The target is the outer membrane lipoprotein BamD-like domain-containing protein from a Gammaproteobacteria bacterium.

Target sequence: MVKETIKRVRNEDRKAKKLYTSARSLLVTDQYNQSIDLFLNYLDVYPENHYVPDATYWLGRAYAAKGDRHNAKKVFVGFQHDYVLHHKFSNSLYELAIIEHELKEDKRATLLLKSMIKKFPNHNSIIQAKALLKTIQADQVTKDVTKPESKTKLETTVTK

Starting nanobody, numbered sequentially along the chain: QVQLVESGGGLVQAGGSLRLSCAASESSSDVVRIGWFRQAPGPEREFVATINDIINKTYYRNSVKGRFTISRDNAKNTVYLQMNNMKPEDTAVYYCAAAYSFNSLDAEAYAYWGQGTQVTVSS

Backbone model:
């Protein structure tokens, strides 16, 4: 009885891990739709498995990589609500700030970046977070001084 | 920031049916769950039903399973609660609520609440 219960739990945990790692591998190889499908299946079939917080975070990253900003935002907001102590919490603040900026929600993006910088000053993305905040603040100053006529977004990707 | 407006409450005889609607504002795009709670005379709001919008999964209080159905119309941004075979113990103020949480059914996890609509089931 106890022996058979332990065997069943171990087998389900192995299946859950296999599904999670498959979803992660698909994301690494840019197969976003398939990765999303597997993460959603994981969260539906194994909602109490210990990879649930990680699967939720990476689902948000997969939606973002696909360009599905609304679902990415929804997932990261839910992640931040449920998993404030997770080691990816600070990463989710940065990822959501990028999404909010892309959605033209610069007030929300600013709040997220300031919170991240204050709470996680040693985060490995802190330089990028500060740079994004500076870009958003400069755009606000430009809007105050010049009449906005067209898109003034400047993409300065210089590769030689 | 999410605004929720309930409608469809009223008086119904035992065994009857009633459909509640919850119209959500456009800012509801941030939430994961929209669902229903109810409050009879007493201090606690009682979970009734919710839908997780990401995984498209529904959850019900055991006492309403098989009688109540939650559904969503994404085009109208509206969540419905179909209540069949109603009983006097279903009498309560029904609240629509929205949450960011994936997993919690507790009222504390719901950040936004409607004004409530009275449902009364007479014998």
């Amino acid at each position: 009885m106890v022996k058979e219960t332990i065997k069943r739990v171990r087998n389900e945990d192995r299946k859950a891990k296999k599904l999670y790692t498959s979803a992660r591998s698909l994301l690494v190889t840019d197969q976003y739709n398939q990765s999303i499908d597997l993460f959603l299946n994981y969260l539906d079939v194994y909602p109490e498995n210990h990879y649930v917080p990680d699967a939720t975070y990476w689902l948000g990253r997969a939606y973002a990589a696909k360009g599905d900003r609304h679902n990415a935002k929804k997932v990261f907001v839910g992640f931040q609500h449920d998993y404030v102590l997770h080691h990816k919490f600070s990463n989710s603040l940065y990822e959501l700030a990028i999404i909010e900026h892309e959605l033209k929600e610069d007030k929300r993006a600013t709040l997220l970046l300031k919170s991240m910088i204050k709470k996680f000053p040693n985060h490995n993305s802190i330089i990028q977070a500060k740079a994004l905040l500076k870009t958003i603040q400069a755009d606000q100053v430009t809007k105050d001084v010049t009449k906005p006529e067209s898109k003034t977004k400047l993409e300065t990707t210089v590769t030689k | 920031q999410v605004q929720l407006v309930e409608s469809g409450g009223g008086l119904v005889q035992a065994g009857g049916s009633l459909r509640l609607s919850c119209a959500a504002s456009e800012s509801s795009s941030d939430v994961v769950r929209i669902g229903w709670f109810r409050q009879a005379p007493g201090p606690e709001r009682e979970f009734v039903a919710t839908i997780n919008d990401i995984i498209n999964k529904t959850y019900y209080r055991n006492s309403v399973k098989g009688r109540f159905t939650i559904s969503r119309d994404n085009a109208k941004n509206t969540v419905y609660l179909q209540m069949n075979n109603m009983k006097p113990e279903d009498t309560a103020v029904y609240y629509c609520a929205a949450a960011y949480s994936f997993n919690s059914l507790d009222a504390e996890a719901y950040a936004y609440w409607g004004q409530g609509t009275q449902v009364t089931v007479s014998s």

All structures and binding effects are computed predictions, not measurements, and may be mistaken.

## D53Q

D53Q removes a negative charge from CDR2 of the starting nanobody, whose placement on the target is too uncertain to assign contacts. Predicted binding worsens. The variant's placement is also uncertain, so no contact explains the loss.

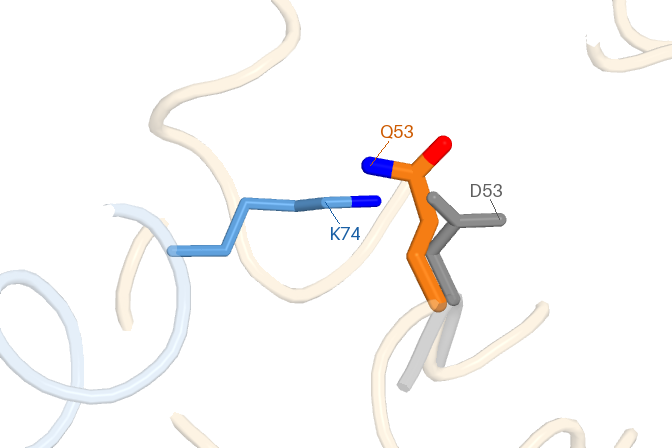
D53Q beside target K74, with the old side chain in gray, the new one in orange and target residues in blue. The close-ups each come from a single predicted structure, whose polar contacts are dashed; some don't hold up in repeat predictions, and the text doesn't count them.

## D53L

D53L gives the same aspartate, still without defined contacts, a hydrophobic replacement. The modelled interaction loses strength against the incumbent, the starting design. No reliable pose emerges.

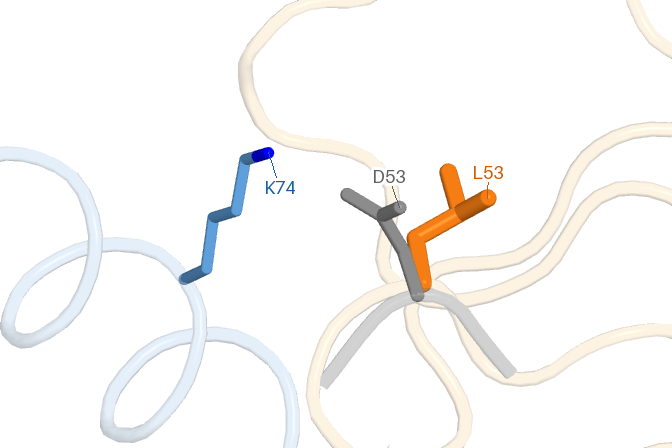
D53L beside target K74.

## V31D

V31D puts an acid in CDR1 in place of a valine with no assignable partner. Binding is predicted to deteriorate. Docking stays unresolved, leaving the cause open.

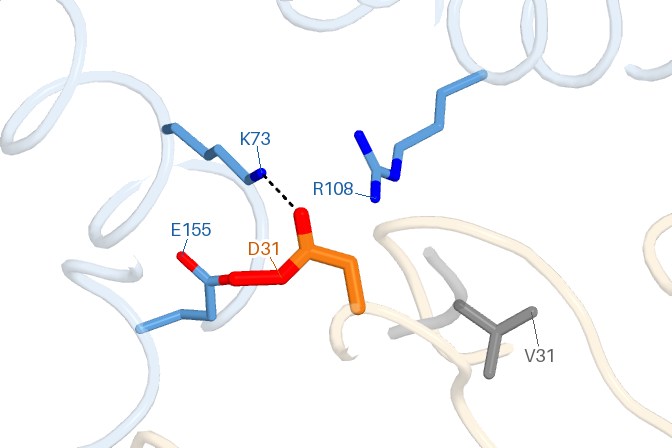
V31D with target K73, R108 and E155, the old binder laid onto the new pose.

## D53R

D53R reverses the charge of the CDR2 aspartate, whose partners remain undefined. Estimated affinity is lower than the incumbent's, again without a dependable pose. Polar, hydrophobic and basic replacements all lose ground, suggesting that the negative charge is useful.

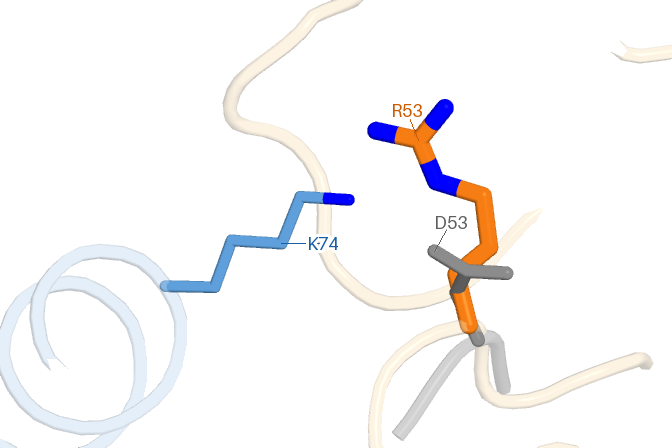
D53R beside target K74.

## V31T

V31T swaps a methyl for a hydroxyl on the CDR1 valine, which has no established contact. Predicted binding improves, and the variant becomes the incumbent. A pose now emerges, with T31 grazing target K74. Threonine may suit this site by adding polarity while keeping the branched shape that aspartate lacks.

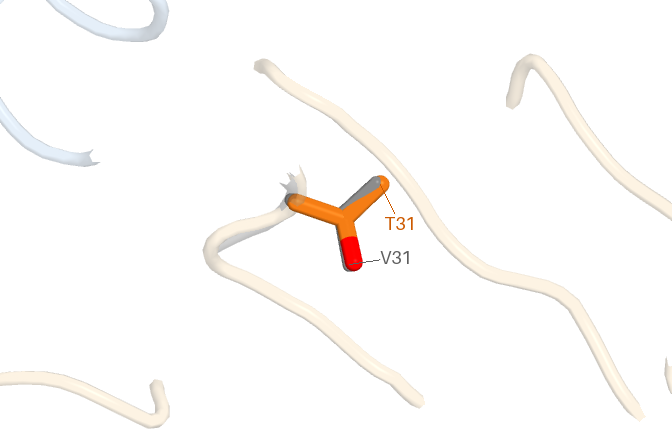
V31T, with no target residue near enough to be drawn.

## V32P

V32P alters the next CDR1 residue, which lightly contacts target K74. The modelled interaction weakens relative to the V31T incumbent. The pose becomes uncertain, possibly because proline restricts the loop's backbone.

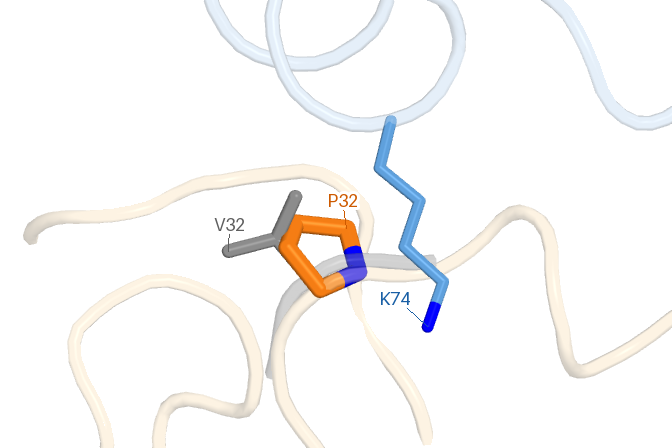
V32P beside target K74.

## I55V

I55V shortens a CDR2 side chain that rests against target L43. Binding is expected to deteriorate. The variant has no reliable placement, suggesting that isoleucine's extra carbon helps it reach this hydrophobic partner.

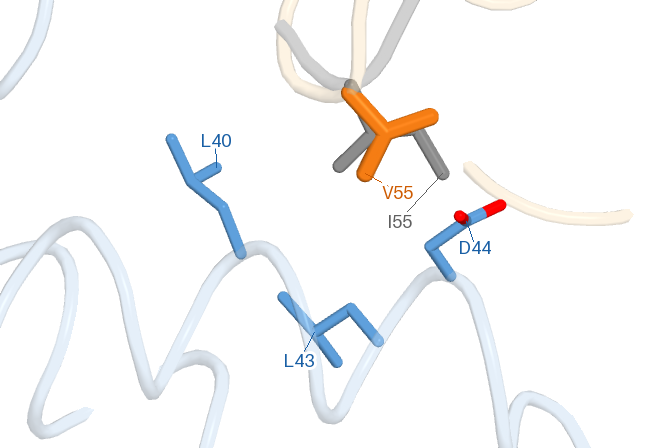
I55V with target L40, L43 and D44.

## S101D

S101D replaces a CDR3 serine that hydrogen-bonds to target D82. Estimated affinity is far lower than the incumbent's, and the docking is no longer defined. The likely cause is the exchange of a hydrogen-bond donor for an acid facing another acid.

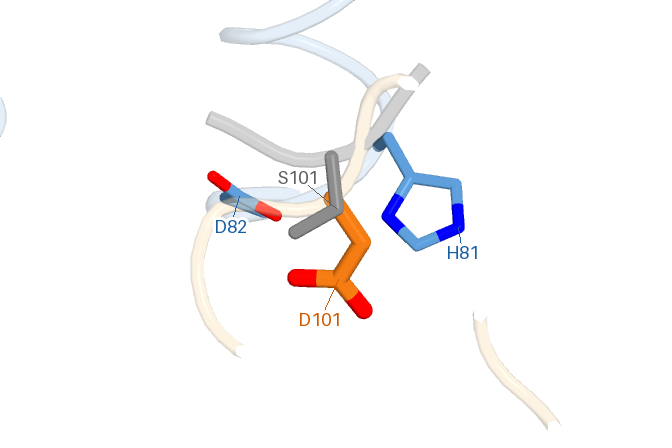
S101D with target H81 and D82, the variant laid onto the earlier design's pose.

## S104R

S104R introduces a long, basic side chain at a CDR3 serine with no persistent target contact. Predicted binding improves, and the substitution is carried forward. R104 also lacks a stable partner at this stage, so direct contacts do not explain the gain.

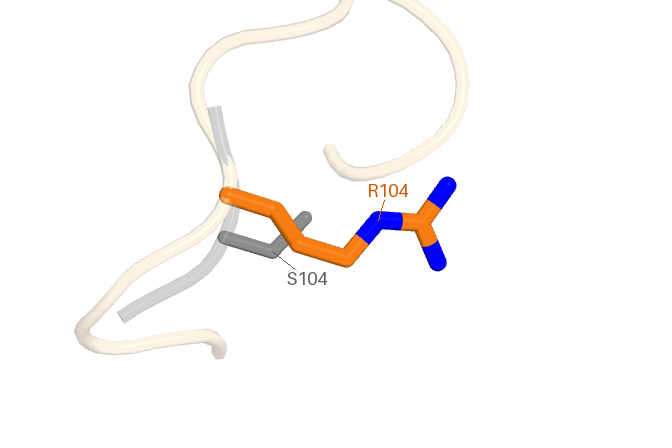
S104R, with no target residue within drawing range.

## Y100V

Y100V removes a CDR3 aromatic ring that lies against target V77 and H81. The modelled interaction is far weaker than that of the V31T+S104R incumbent. No dependable pose remains, perhaps because valine is too small to cover the same surface.

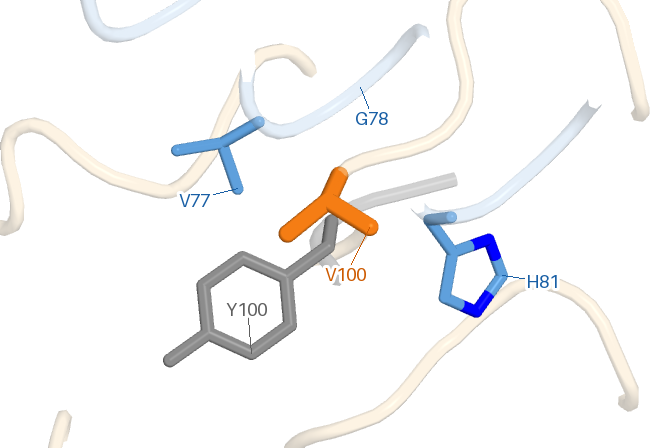
Y100V with target V77, G78 and H81.

## N56K+F102L

N56K+F102L changes two loops. N56 in CDR2 has no lasting contact, while F102 in CDR3 sits against target V75 and G78 and hydrogen-bonds through its backbone to D82. Binding is predicted to improve, and both substitutions join the incumbent.

K56 finds no regular partner, and L102 only brushes target T56, V75 and D82. Elsewhere, binder V32 settles against target K74, binder K57 and Y59 engage target D44 through packing and a hydrogen bond respectively, and binder R72 is no longer close to the like-charged target K74. The benefit may come from this wider adjustment, and neither substitution can be credited alone.

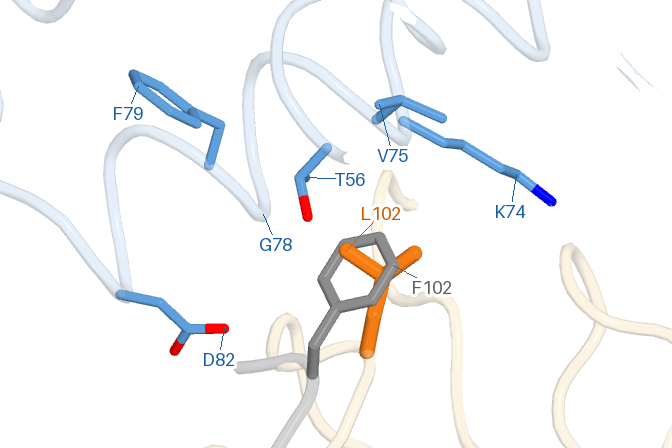
F102L with target T56, K74, V75, G78, F79 and D82.

## Y100V in the N56K+F102L background

Y100V is now made in the updated incumbent, where the tyrosine still lies against target V77 and H81. Estimated affinity is far lower. Valine keeps both partners, but binder I55 and Y59 lose their contacts with target D44. The larger residue may help hold the nanobody so that distant contacts can form.

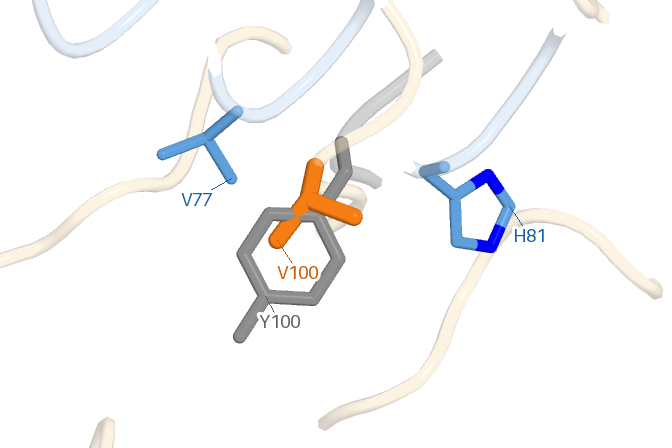
Y100V with target V77 and H81.

## D30K+L102N

D30K+L102N replaces a CDR1 aspartate that forms a salt bridge with target K73, and the CDR3 leucine that skims target T56, V75 and D82. The modelled interaction loses much strength against the incumbent.

K30 has no stable contact, while N102 presses against target D82 and hydrogen-bonds to it through side chain and backbone. The pose shifts, bringing binder Y100 onto target G78 and binder D106 near the like-charged target E48. The lost salt bridge and new repulsion may outweigh the added bonds, but the two substitutions cannot be separated.

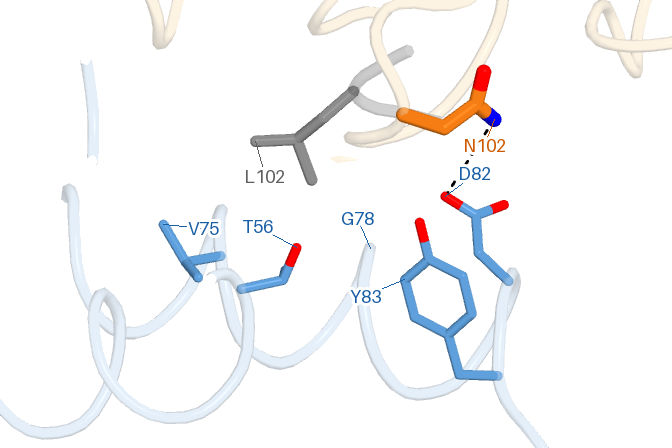
L102N with target T56, V75, G78, D82 and Y83.

## Y100F

Y100F removes only the hydroxyl from the ring that contacts target V77 and H81. Binding is expected to deteriorate. F100 retains both partners, and binder L102 gains packing with target T56 and a backbone hydrogen bond to D82, but binder Y59 loses its bond to target D44. The milder loss than with valine suggests that the ring does much of the work, with the hydroxyl also contributing.

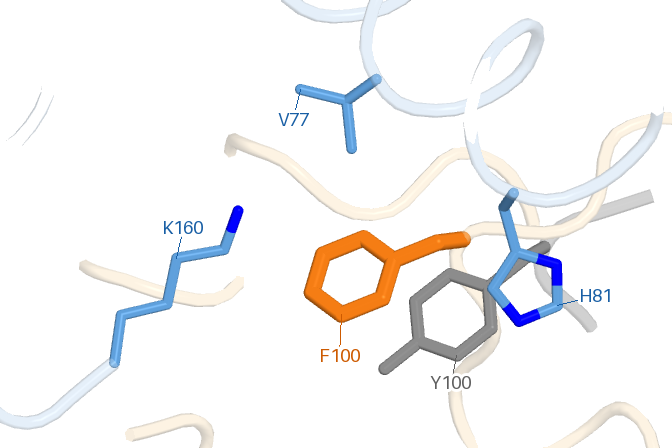
Y100F with target V77, H81 and K160.

## S101P

S101P puts proline at the serine hydrogen-bonded to target D82. Estimated affinity falls far below the incumbent's, and the pose becomes unreliable. Like aspartate, proline lacks the hydroxyl donor, which probably accounts for both results; it may also distort CDR3.

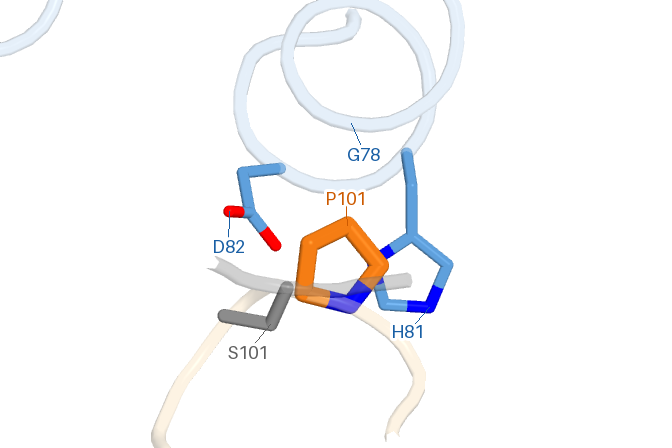
S101P with target G78, H81 and D82, the variant laid onto the earlier design's pose.

## V32D

V32D places an acid at the CDR1 valine now nestled against target K74. Predicted binding worsens sharply. Despite the nearby positive charge, no settled pose forms. Together with V32P, this suggests that valine supports the loop's shape or packing in a way neither replacement can.

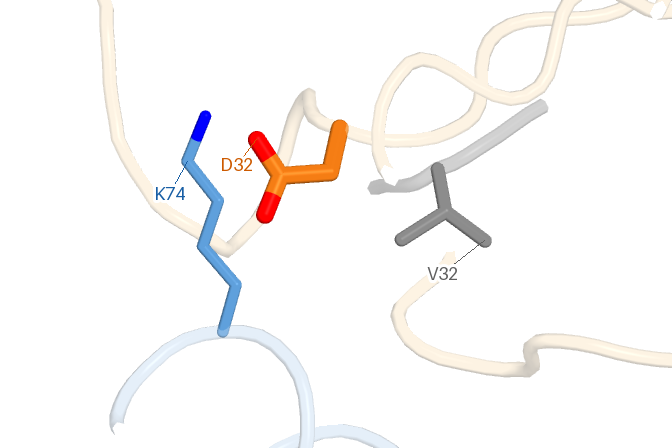
V32D beside target K74.

## R33N

R33N removes a positive charge from a CDR1 position with no consistent target contact. The modelled interaction gains strength over the incumbent, and the substitution is kept.

N33 has no steady partner either. Binder D53 now lies against target K74, binder K56 hydrogen-bonds to target N71, and binder L102 meets target T56. Three contacts disappear: the salt bridge from binder D30 to target K73, and the packing of binder V32 with target K74 and binder I54 with target N71. The effect seems indirect, perhaps reflecting less positive charge near the target's lysines.

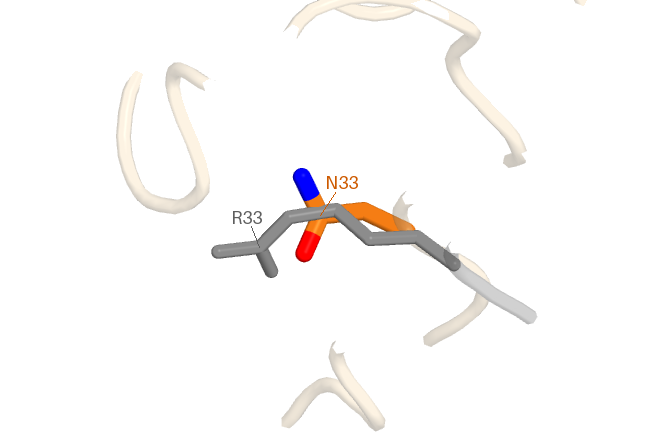
R33N, with no target residue close enough to appear.

## What the predictions favor

The best design is V31T+R33N+N56K+F102L+S104R. It has a confidently modelled interface and is predicted to bind far better than the starting nanobody.

Final sequence: QVQLVESGGGLVQAGGSLRLSCAASESSSDTVNIGWFRQAPGPEREFVATINDIIKKTYYRNSVKGRFTISRDNAKNTVYLQMNNMKPEDTAVYYCAAAYSLNRLDAEAYAYWGQGTQVTVSS

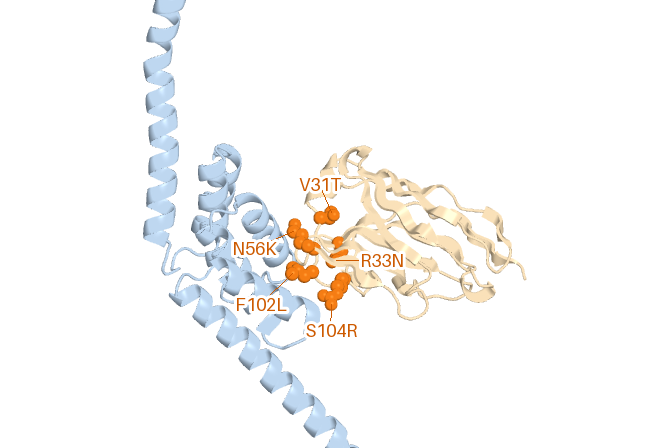
The final complex, with the target in pale blue, the binder in pale orange and side chains that differ from the start as orange spheres.

The predictions favor a binder that covers a largely helical surface with CDR2 and CDR3. In CDR3, they favor tyrosine at 100 against target V77 and H81, and a small hydrogen-bond donor, serine, at 101 for target D82. L102 contacts target T56 and G78 and bonds to D82 through its backbone. In the final model, R104 hydrogen-bonds to the backbone of target L43 and D44 and rests on P47.

CDR2 pairs opposite charges around a hydrophobic center. Binder D53 forms a salt bridge with target K74, and binder K57 forms one with target D44, which also accepts a hydrogen bond from binder Y59. Between them, binder I54 lies against target K74 and V75, binder I55 against target L43 and D44, and binder K56 bonds to target N71. Of these positions, only 53 and 55 were varied singly, favoring the acid and the full isoleucine.

CDR1 adds a backbone hydrogen bond from S29 to target K74 and appears otherwise to play a supporting role, with threonine favored at 31, valine at 32 and asparagine at 33. The predictions disfavor removing the charge at 53, shortening 55, trimming the tyrosine at 100, aspartate at 31, and aspartate or proline at 32 or 101.